Target, a Legionella vir region protein: MNAKRINRLFLQFGAFYGQLWRNQLKEENFIKFMKQQWQEALCEIDDRTFELAIKECRTNREFPPTLPQFVDMCRDIKRRHNFIRRVEKERPRNLEVAAFNLAKIKQQLNMKL

Starting binder, 76 residues: SSIEDEINRIMRQIRRLMRTLRNLRYFYEMLKKYAGGNGGNPEIRDTLEFIREDYEEVREEVKEKIRRVEELMARA

Structure prediction before any mutation:
Amino acid sequence: MNAKRINRLFLQFGAFYGQLWRNQLKEENFIKFMKQQWQEALCEIDDRTFELAIKECRTNREFPPTLPQFVDMCRDIKRRHNFIRRVEKERPRNLEVAAFNLAKIKQQLNMKL
Amino acid sequence: SSIEDEINRIMRQIRRLMRTLRNLRYFYEMLKKYAGGNGGNPEIRDTLEFIREDYEEVREEVKEKIRRVEELMARA
């Protein structure tokens, strides 16, 4: 079991989802219980698959997965067959708006830690 | 629905990743301030380094996606 990677997942989900994740955590004893459940459900998942599932969450999911959903993501990644992406439907965007947003983003990306 | 749809999809991904970068920066600065800037506690120092590494990984992902959008825009 790797408690350290579960602690890091909880930190990362806080960064990915903000309040949507924090609202699920309630209080310290419940957080400890949640981490224990995640650790037990994921103990057989290799680090590579785990990391790819984290990357999938941060890039393609607007909402935090439940534990069963995250386990299913790991299984799908390992099998490479039923990889399901959540597709959001949005209003068509003007290409000029996209270009403007990219310029602003490029400026923000120069900020390192 | 083809090129423009793909551009819109990638721009949504970029938006999510930029939110992640802002949150990681906030976590980093708050934890650094709590530690007094010394990094005295080994667990705090390890967490700061993890956040910094994750930030750089996400930052590089955004750069790659920007390049992809720009390629698509050149073909649109």

The binder lays two helices across three main areas of the target: a patch around Leu11 and Ala15, a polar stretch from Lys55 to Glu62, and a largely hydrophobic helix and tail from Leu95 to Leu113. All structures and changes in binding here come from computation, not experiment. Each mutant is compared with the working design, meaning the best so far.

### Mutant 1

Were the binder to take on Arg15→Tyr, Phe27→Leu, Tyr55→His and Val62→Ile, the predicted result would be a large loss of binding. No reliable pose emerges, so we only know what is at risk: Phe27 covers target Leu11, Gly14 and Ala15, and Tyr55 hydrogen-bonds to the backbone of target Met111.

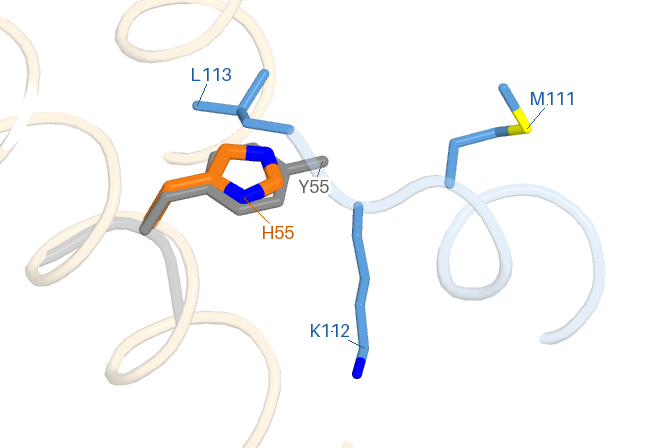
Tyr55→His, with the old side chain gray, the new one orange and target Met111, Lys112 and Leu113 blue. Throughout, dashed lines are the polar contacts of just the one model drawn; only those that persist from model to model count as bonds in the text.

### Mutant 2

Under Arg19→Met, Glu56→Arg and Met73→Phe, binding is expected to be about unchanged, so the swaps are not kept. Phe73 extends a contact with target Ala99 to Leu95, Ala98 and Leu102. Met19 rests against target Tyr17 but gives up a salt bridge to Glu62. Gain and loss may cancel.

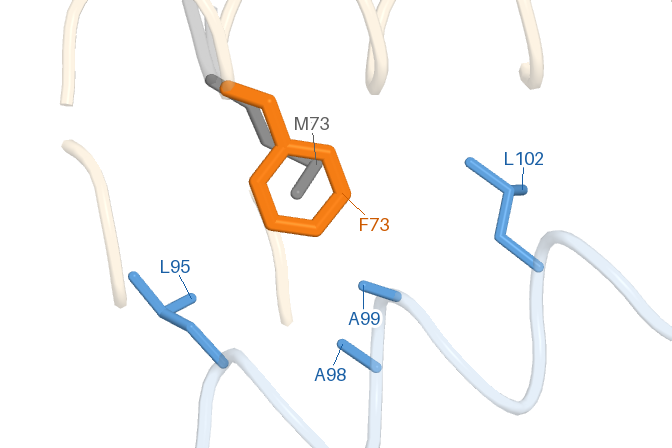
Met73→Phe with target Leu95, Ala98, Ala99 and Leu102.

### Mutant 3

With Arg12→Lys, Arg16→Lys, Ile51→Phe and Glu70→Pro in place, the modelled binder falls far short of the working design. Lys16 keeps its charge yet loses the salt bridge to target Glu62. Proline, which lacks a backbone NH, may also disturb the binder's second helix.

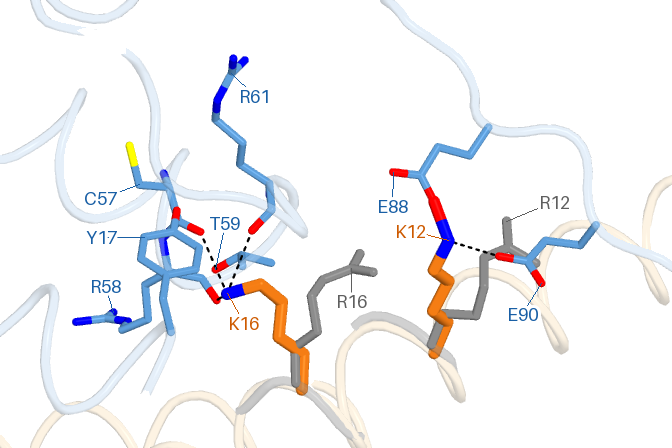
Arg16→Lys and Arg12→Lys with target residues including Arg58, Arg61 and Glu90.

### Mutant 4

Introducing Tyr28→His, Asp46→Leu, Lys63→Leu and Ile66→Val sharply lowers predicted affinity. The binder cannot be placed with confidence, but leucine could not replace Asp46's salt bridges to target Lys4 and Arg8, and valine offers less bulk against target Leu102.

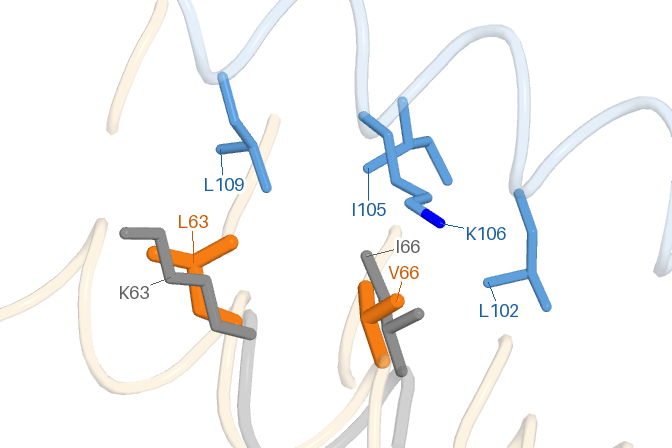
Ile66→Val and Lys63→Leu with target Leu102, Ile105, Lys106 and Leu109.

### Mutant 5

Taking on Phe27→Met, Glu56→Asp, Glu61→Leu and Lys65→Leu would bring a large computed loss of binding. Met27 still reaches target Leu11 and Ala15 but not Gly14. Leu61 forfeits a salt bridge to target Arg58 and a hydrogen bond to Thr59. Either could contribute.

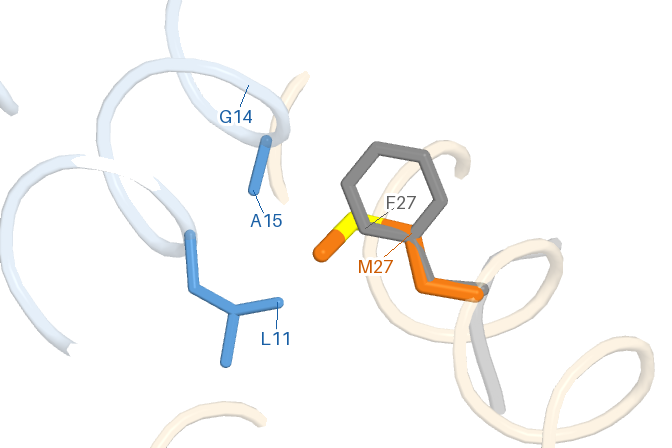
Phe27→Met with target Leu11, Gly14 and Ala15.

### Mutant 6

Under Arg12→Lys, Phe27→Tyr, Asp46→Tyr and Arg52→Lys, the interaction is predicted to be strongly disfavoured. Without a dependable pose, the cause is a guess: Tyr46 removes a charge facing target Lys4 and Arg8, and Tyr27 brings a hydroxyl to a nonpolar patch.

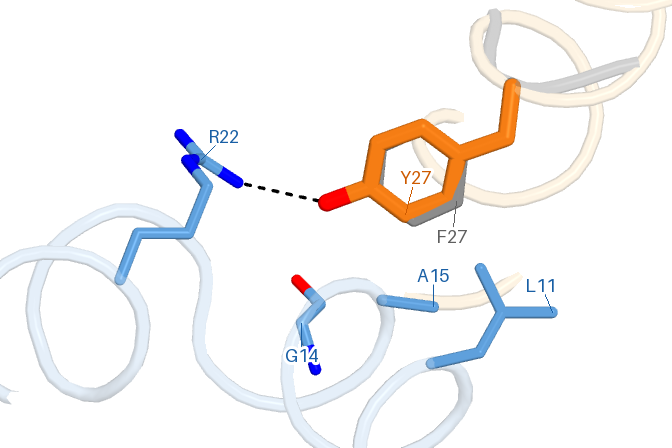
Phe27→Tyr with target Leu11, Gly14, Ala15 and Arg22.

### Mutant 7

With Leu17→Thr, Arg59→Tyr, Glu61→Asp and Ile66→Asp, the binder is expected to bind far more weakly than the working design. Its placement is uncertain. Burying Asp66 where isoleucine meets target Leu102 is plausibly costly, as is replacing Arg59, which hydrogen-bonds to the backbone of target Leu109.

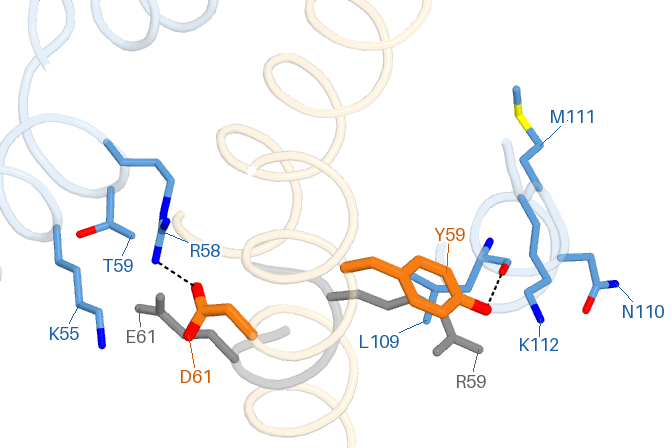
Arg59→Tyr and Glu61→Asp with target residues including Lys55, Arg58, Leu109 and Lys112.

### Mutant 8

Introducing Arg15→Glu, Arg19→Glu and Arg59→Gln decreases modelled affinity. None of the new side chains holds a steady contact. Arg15 no longer sits near the like charge of target Arg93, but that apparently cannot repay losing Arg19's links to target Phe16 and Glu62 and Arg59's to target Leu109.

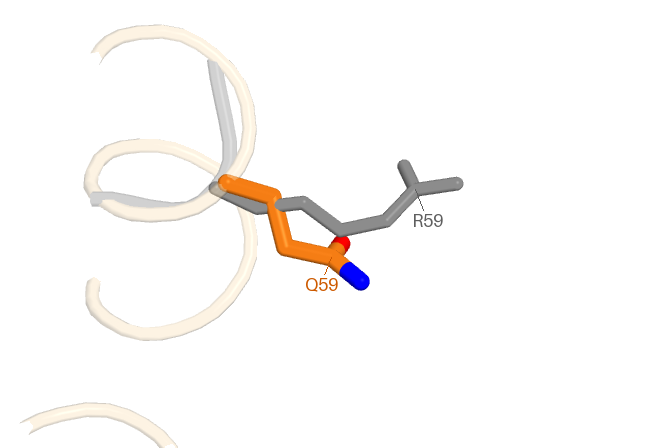
Arg59→Gln, with the old binder laid onto the new pose and no target residue near enough to draw.

### Mutant 9

Were the binder to adopt Arg12→Gln, Leu17→Asp and Asp54→Gln, the predicted result would be a large improvement in binding. Leu17 merely leans on target Arg58, whereas Asp17 forms a salt bridge with it. Gln54 drops its own bridge to that arginine but keeps a hydrogen bond to target Gln12.

The binder's Gln12 largely lets go of target Glu90, while binder Arg15 and Glu61 gain salt bridges to target Glu62 and Lys55, respectively. Better charge pairing along the polar stretch is a likely explanation, though no swap is tested alone. This becomes the working design.

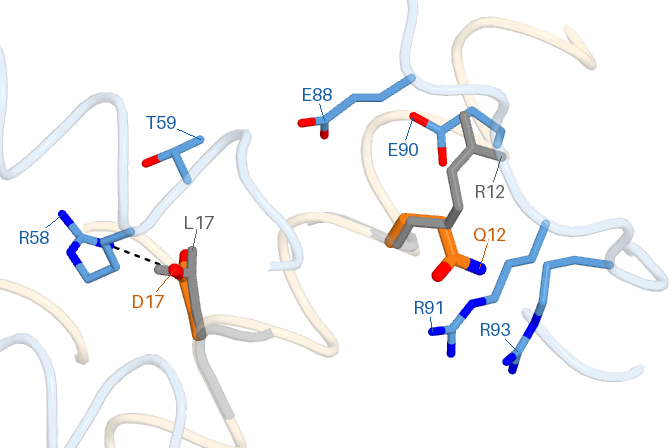
Arg12→Gln and Leu17→Asp with target residues including Arg58, Glu88 and Glu90.

### Mutant 10

Under Arg16→Gln, Asn23→His and Arg59→Tyr, computed binding is heavily disfavoured. No trustworthy pose results. The original residues hydrogen-bond to the target backbone at Thr59, Ala15 and Leu109, respectively, and such bonds probably depend on side-chain length and shape.

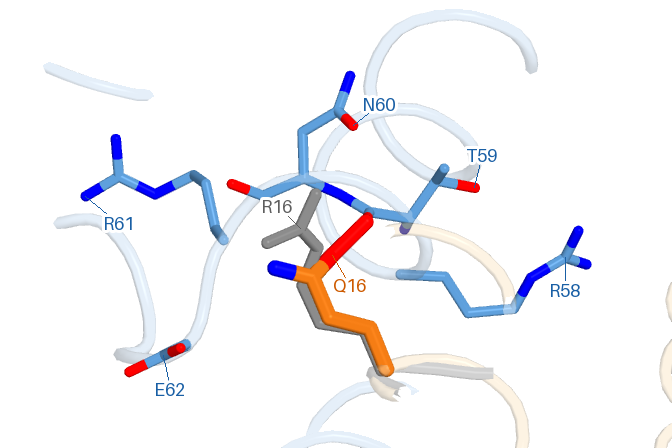
Arg16→Gln with target Arg58 through Glu62.

### Mutant 11

With Val58→Ile, Glu61→Leu and Glu70→Tyr in place, the binder is predicted to underperform the working design. Ile58 still touches target Arg58, and Tyr70 trades a salt bridge for packing against target Leu102 and Lys106. Leu61 is the likelier problem, since it cannot pair with target Lys55 and Arg58.

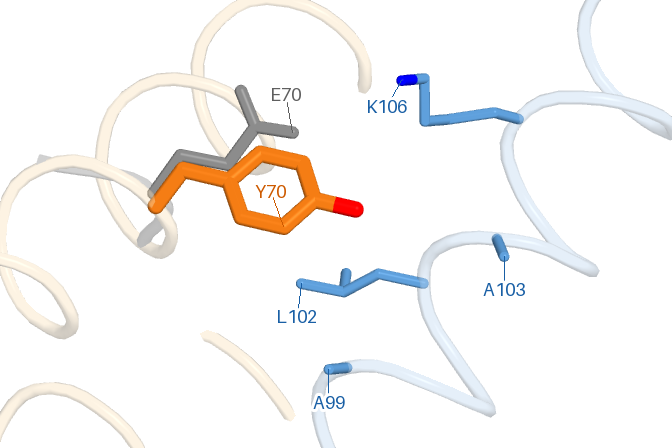
Glu70→Tyr with target Ala99, Leu102, Ala103 and Lys106.

### Mutant 12

Introducing Asp17→Ser, Arg19→Glu and Asp46→Glu greatly reduces expected affinity. Glu46 preserves the bridges to target Lys4 and Arg8, but Ser17 loses target Arg58. Target Glu62 also loses its bridges to binder positions 15, 16 and 19, suggesting that the central charge network unravels.

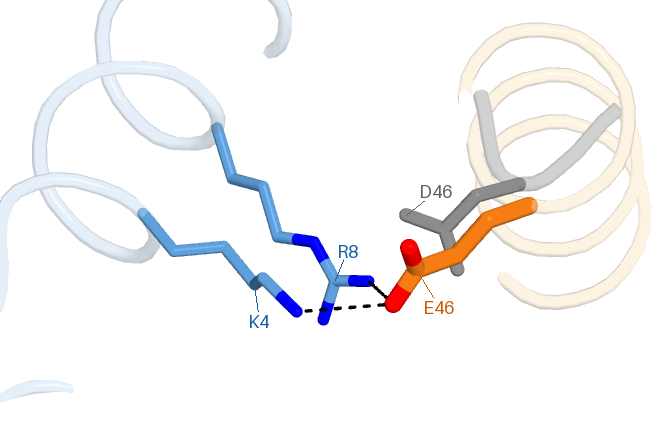
Asp46→Glu with target Lys4 and Arg8.

### Mutant 13

Taking on Arg16→Glu, Asn23→Val, Gln54→Thr and Ile66→His would mean a steep loss of predicted binding. The pose is unresolved, but Glu16 would presumably repel target Glu62, and valine's side chain cannot hydrogen-bond to target Ala15.

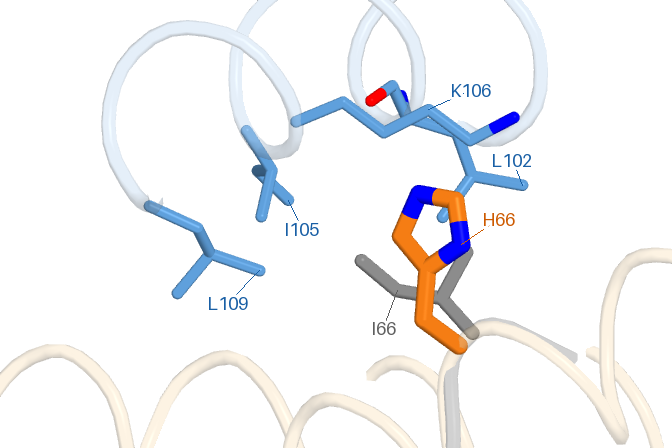
Ile66→His, laid onto the earlier design's pose, with target Leu102, Ile105, Lys106 and Leu109.

### Mutant 14

Under Gln13→Arg, Arg19→Glu and Val58→Gly, the modelled interaction is much less favourable. Arg13 hydrogen-bonds to the backbone of target Thr59 instead of to Asn60, Glu19 again loses target Glu62, and Gly58 leaves target Arg58. Glycine may also loosen the helix.

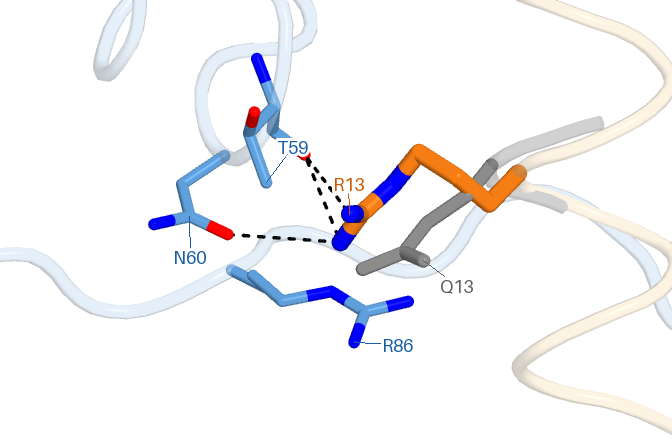
Gln13→Arg with target Thr59, Asn60 and Arg86.

### Mutant 15

With Gln13→Asp, Tyr55→Phe and Lys63→Arg, predicted binding trails the working design by a wide margin. Asp13 loses the hydrogen bond to target Asn60. Phe55 still lies against the target's tail but has no hydroxyl for the Met111 backbone. Position 63 only grazes the target either way, so the lost hydrogen bonds are the main suspects.

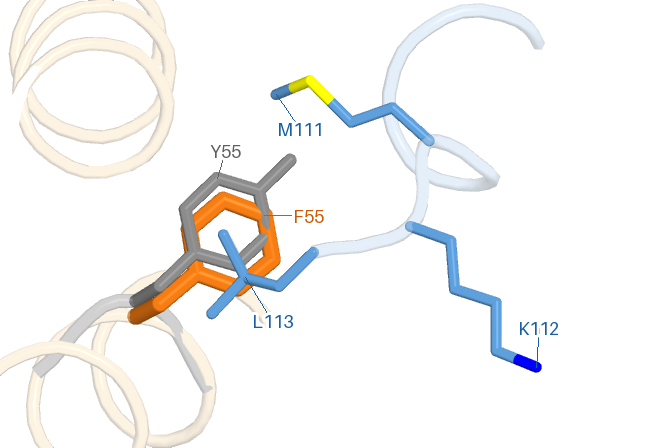
Tyr55→Phe with target Met111, Lys112 and Leu113.

### Mutant 16

Introducing Thr20→Ser, Asn23→Gly, Phe27→His and Phe50→Val cuts computed affinity severely. There is no convincing pose to inspect. Each swap shrinks a side chain facing the target between Arg8 and Phe16, which probably leaves that surface poorly covered.

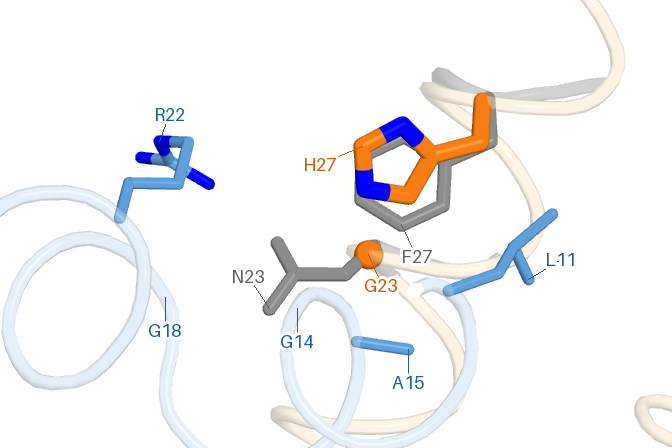
Phe27→His and Asn23→Gly, laid onto the earlier design's pose, with target residues including Leu11, Gly14 and Ala15.

### Mutant 17

Were the binder to take on Tyr26→Lys, Gly36→Ala, Glu61→Asp and Glu70→Lys, predicted binding would improve, making this the new working design. The contacts don't explain why. Asp61 keeps the bridges to target Lys55 and Arg58, positions 26 and 36 make no lasting target contact, and Lys70 replaces a salt bridge to target Lys106 with a like charge. Ala36 might stabilise its helix, but that is conjecture.

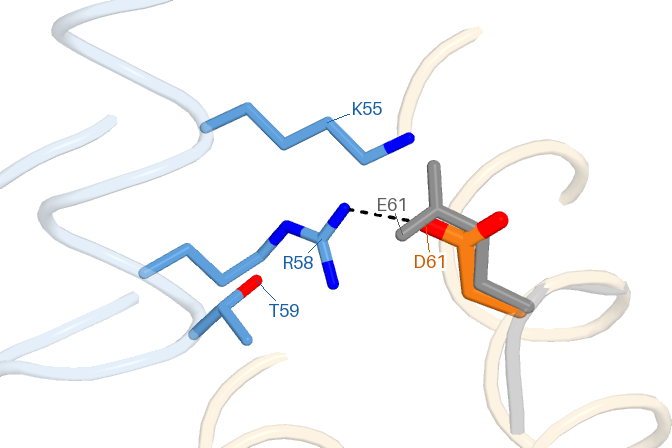
Glu61→Asp with target Lys55, Arg58 and Thr59.

### Mutant 18

Under Asp5→Glu, Arg25→Lys and Phe27→Met, the interaction is expected to be strongly disfavoured. These mild-looking swaps leave no credible pose. Lysine may fail to reproduce Arg25's hydrogen bonds to the backbone of target Met111 and Lys112, and methionine lacks Phe27's flat ring.

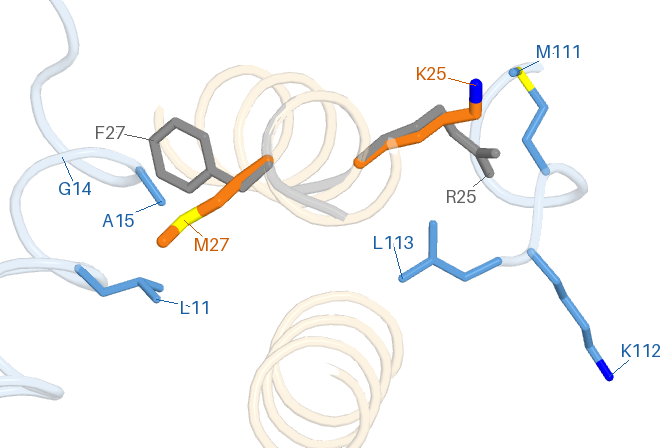
Arg25→Lys and Phe27→Met, laid onto the earlier design's pose, with target Leu11, Gly14, Ala15 and Met111 through Leu113.

### What the predictions favour

The best design overall is mutant 17, predicted to bind far better than the start. It carries Arg12→Gln, Leu17→Asp, Tyr26→Lys, Gly36→Ala, Asp54→Gln, Glu61→Asp and Glu70→Lys.

Final binder: SSIEDEINRIMQQIRRDMRTLRNLRKFYEMLKKYAAGNGGNPEIRDTLEFIREQYEEVREDVKEKIRRVKELMARA

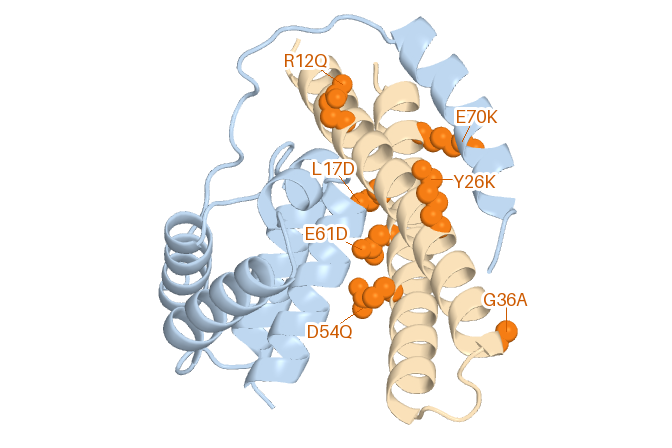
The final complex, with the target pale blue, the binder pale orange and side chains that differ from the start as orange spheres.

Because swaps always come in groups, preferences at single positions are inferences. At the centre, the predictions favour matched charges: acids at binder positions 17 and 61 for target Arg58 and Lys55, and arginines at 15, 16 and 19 for target Glu62. They also favour keeping binder Gln13, Asn23, Arg25, Tyr55 and Arg59 for hydrogen bonds, mostly to the target's backbone, and an acid at 46 for target Lys4 and Arg8.

Nonpolar side chains carry much of the rest. Binder Phe27 covers the target's Leu11 and Ala15 patch, while binder Met11, Ile14, Met18, Val62, Ile66 and Val69 line the target helix bearing Leu102, Ile105 and Leu109.

The binder's original salt bridges from positions 12 and 70 look dispensable. What the predictions argue against is glutamate at 19, leucine at 61, and replacing Arg16, Phe27 or Ile66, even with something chemically similar.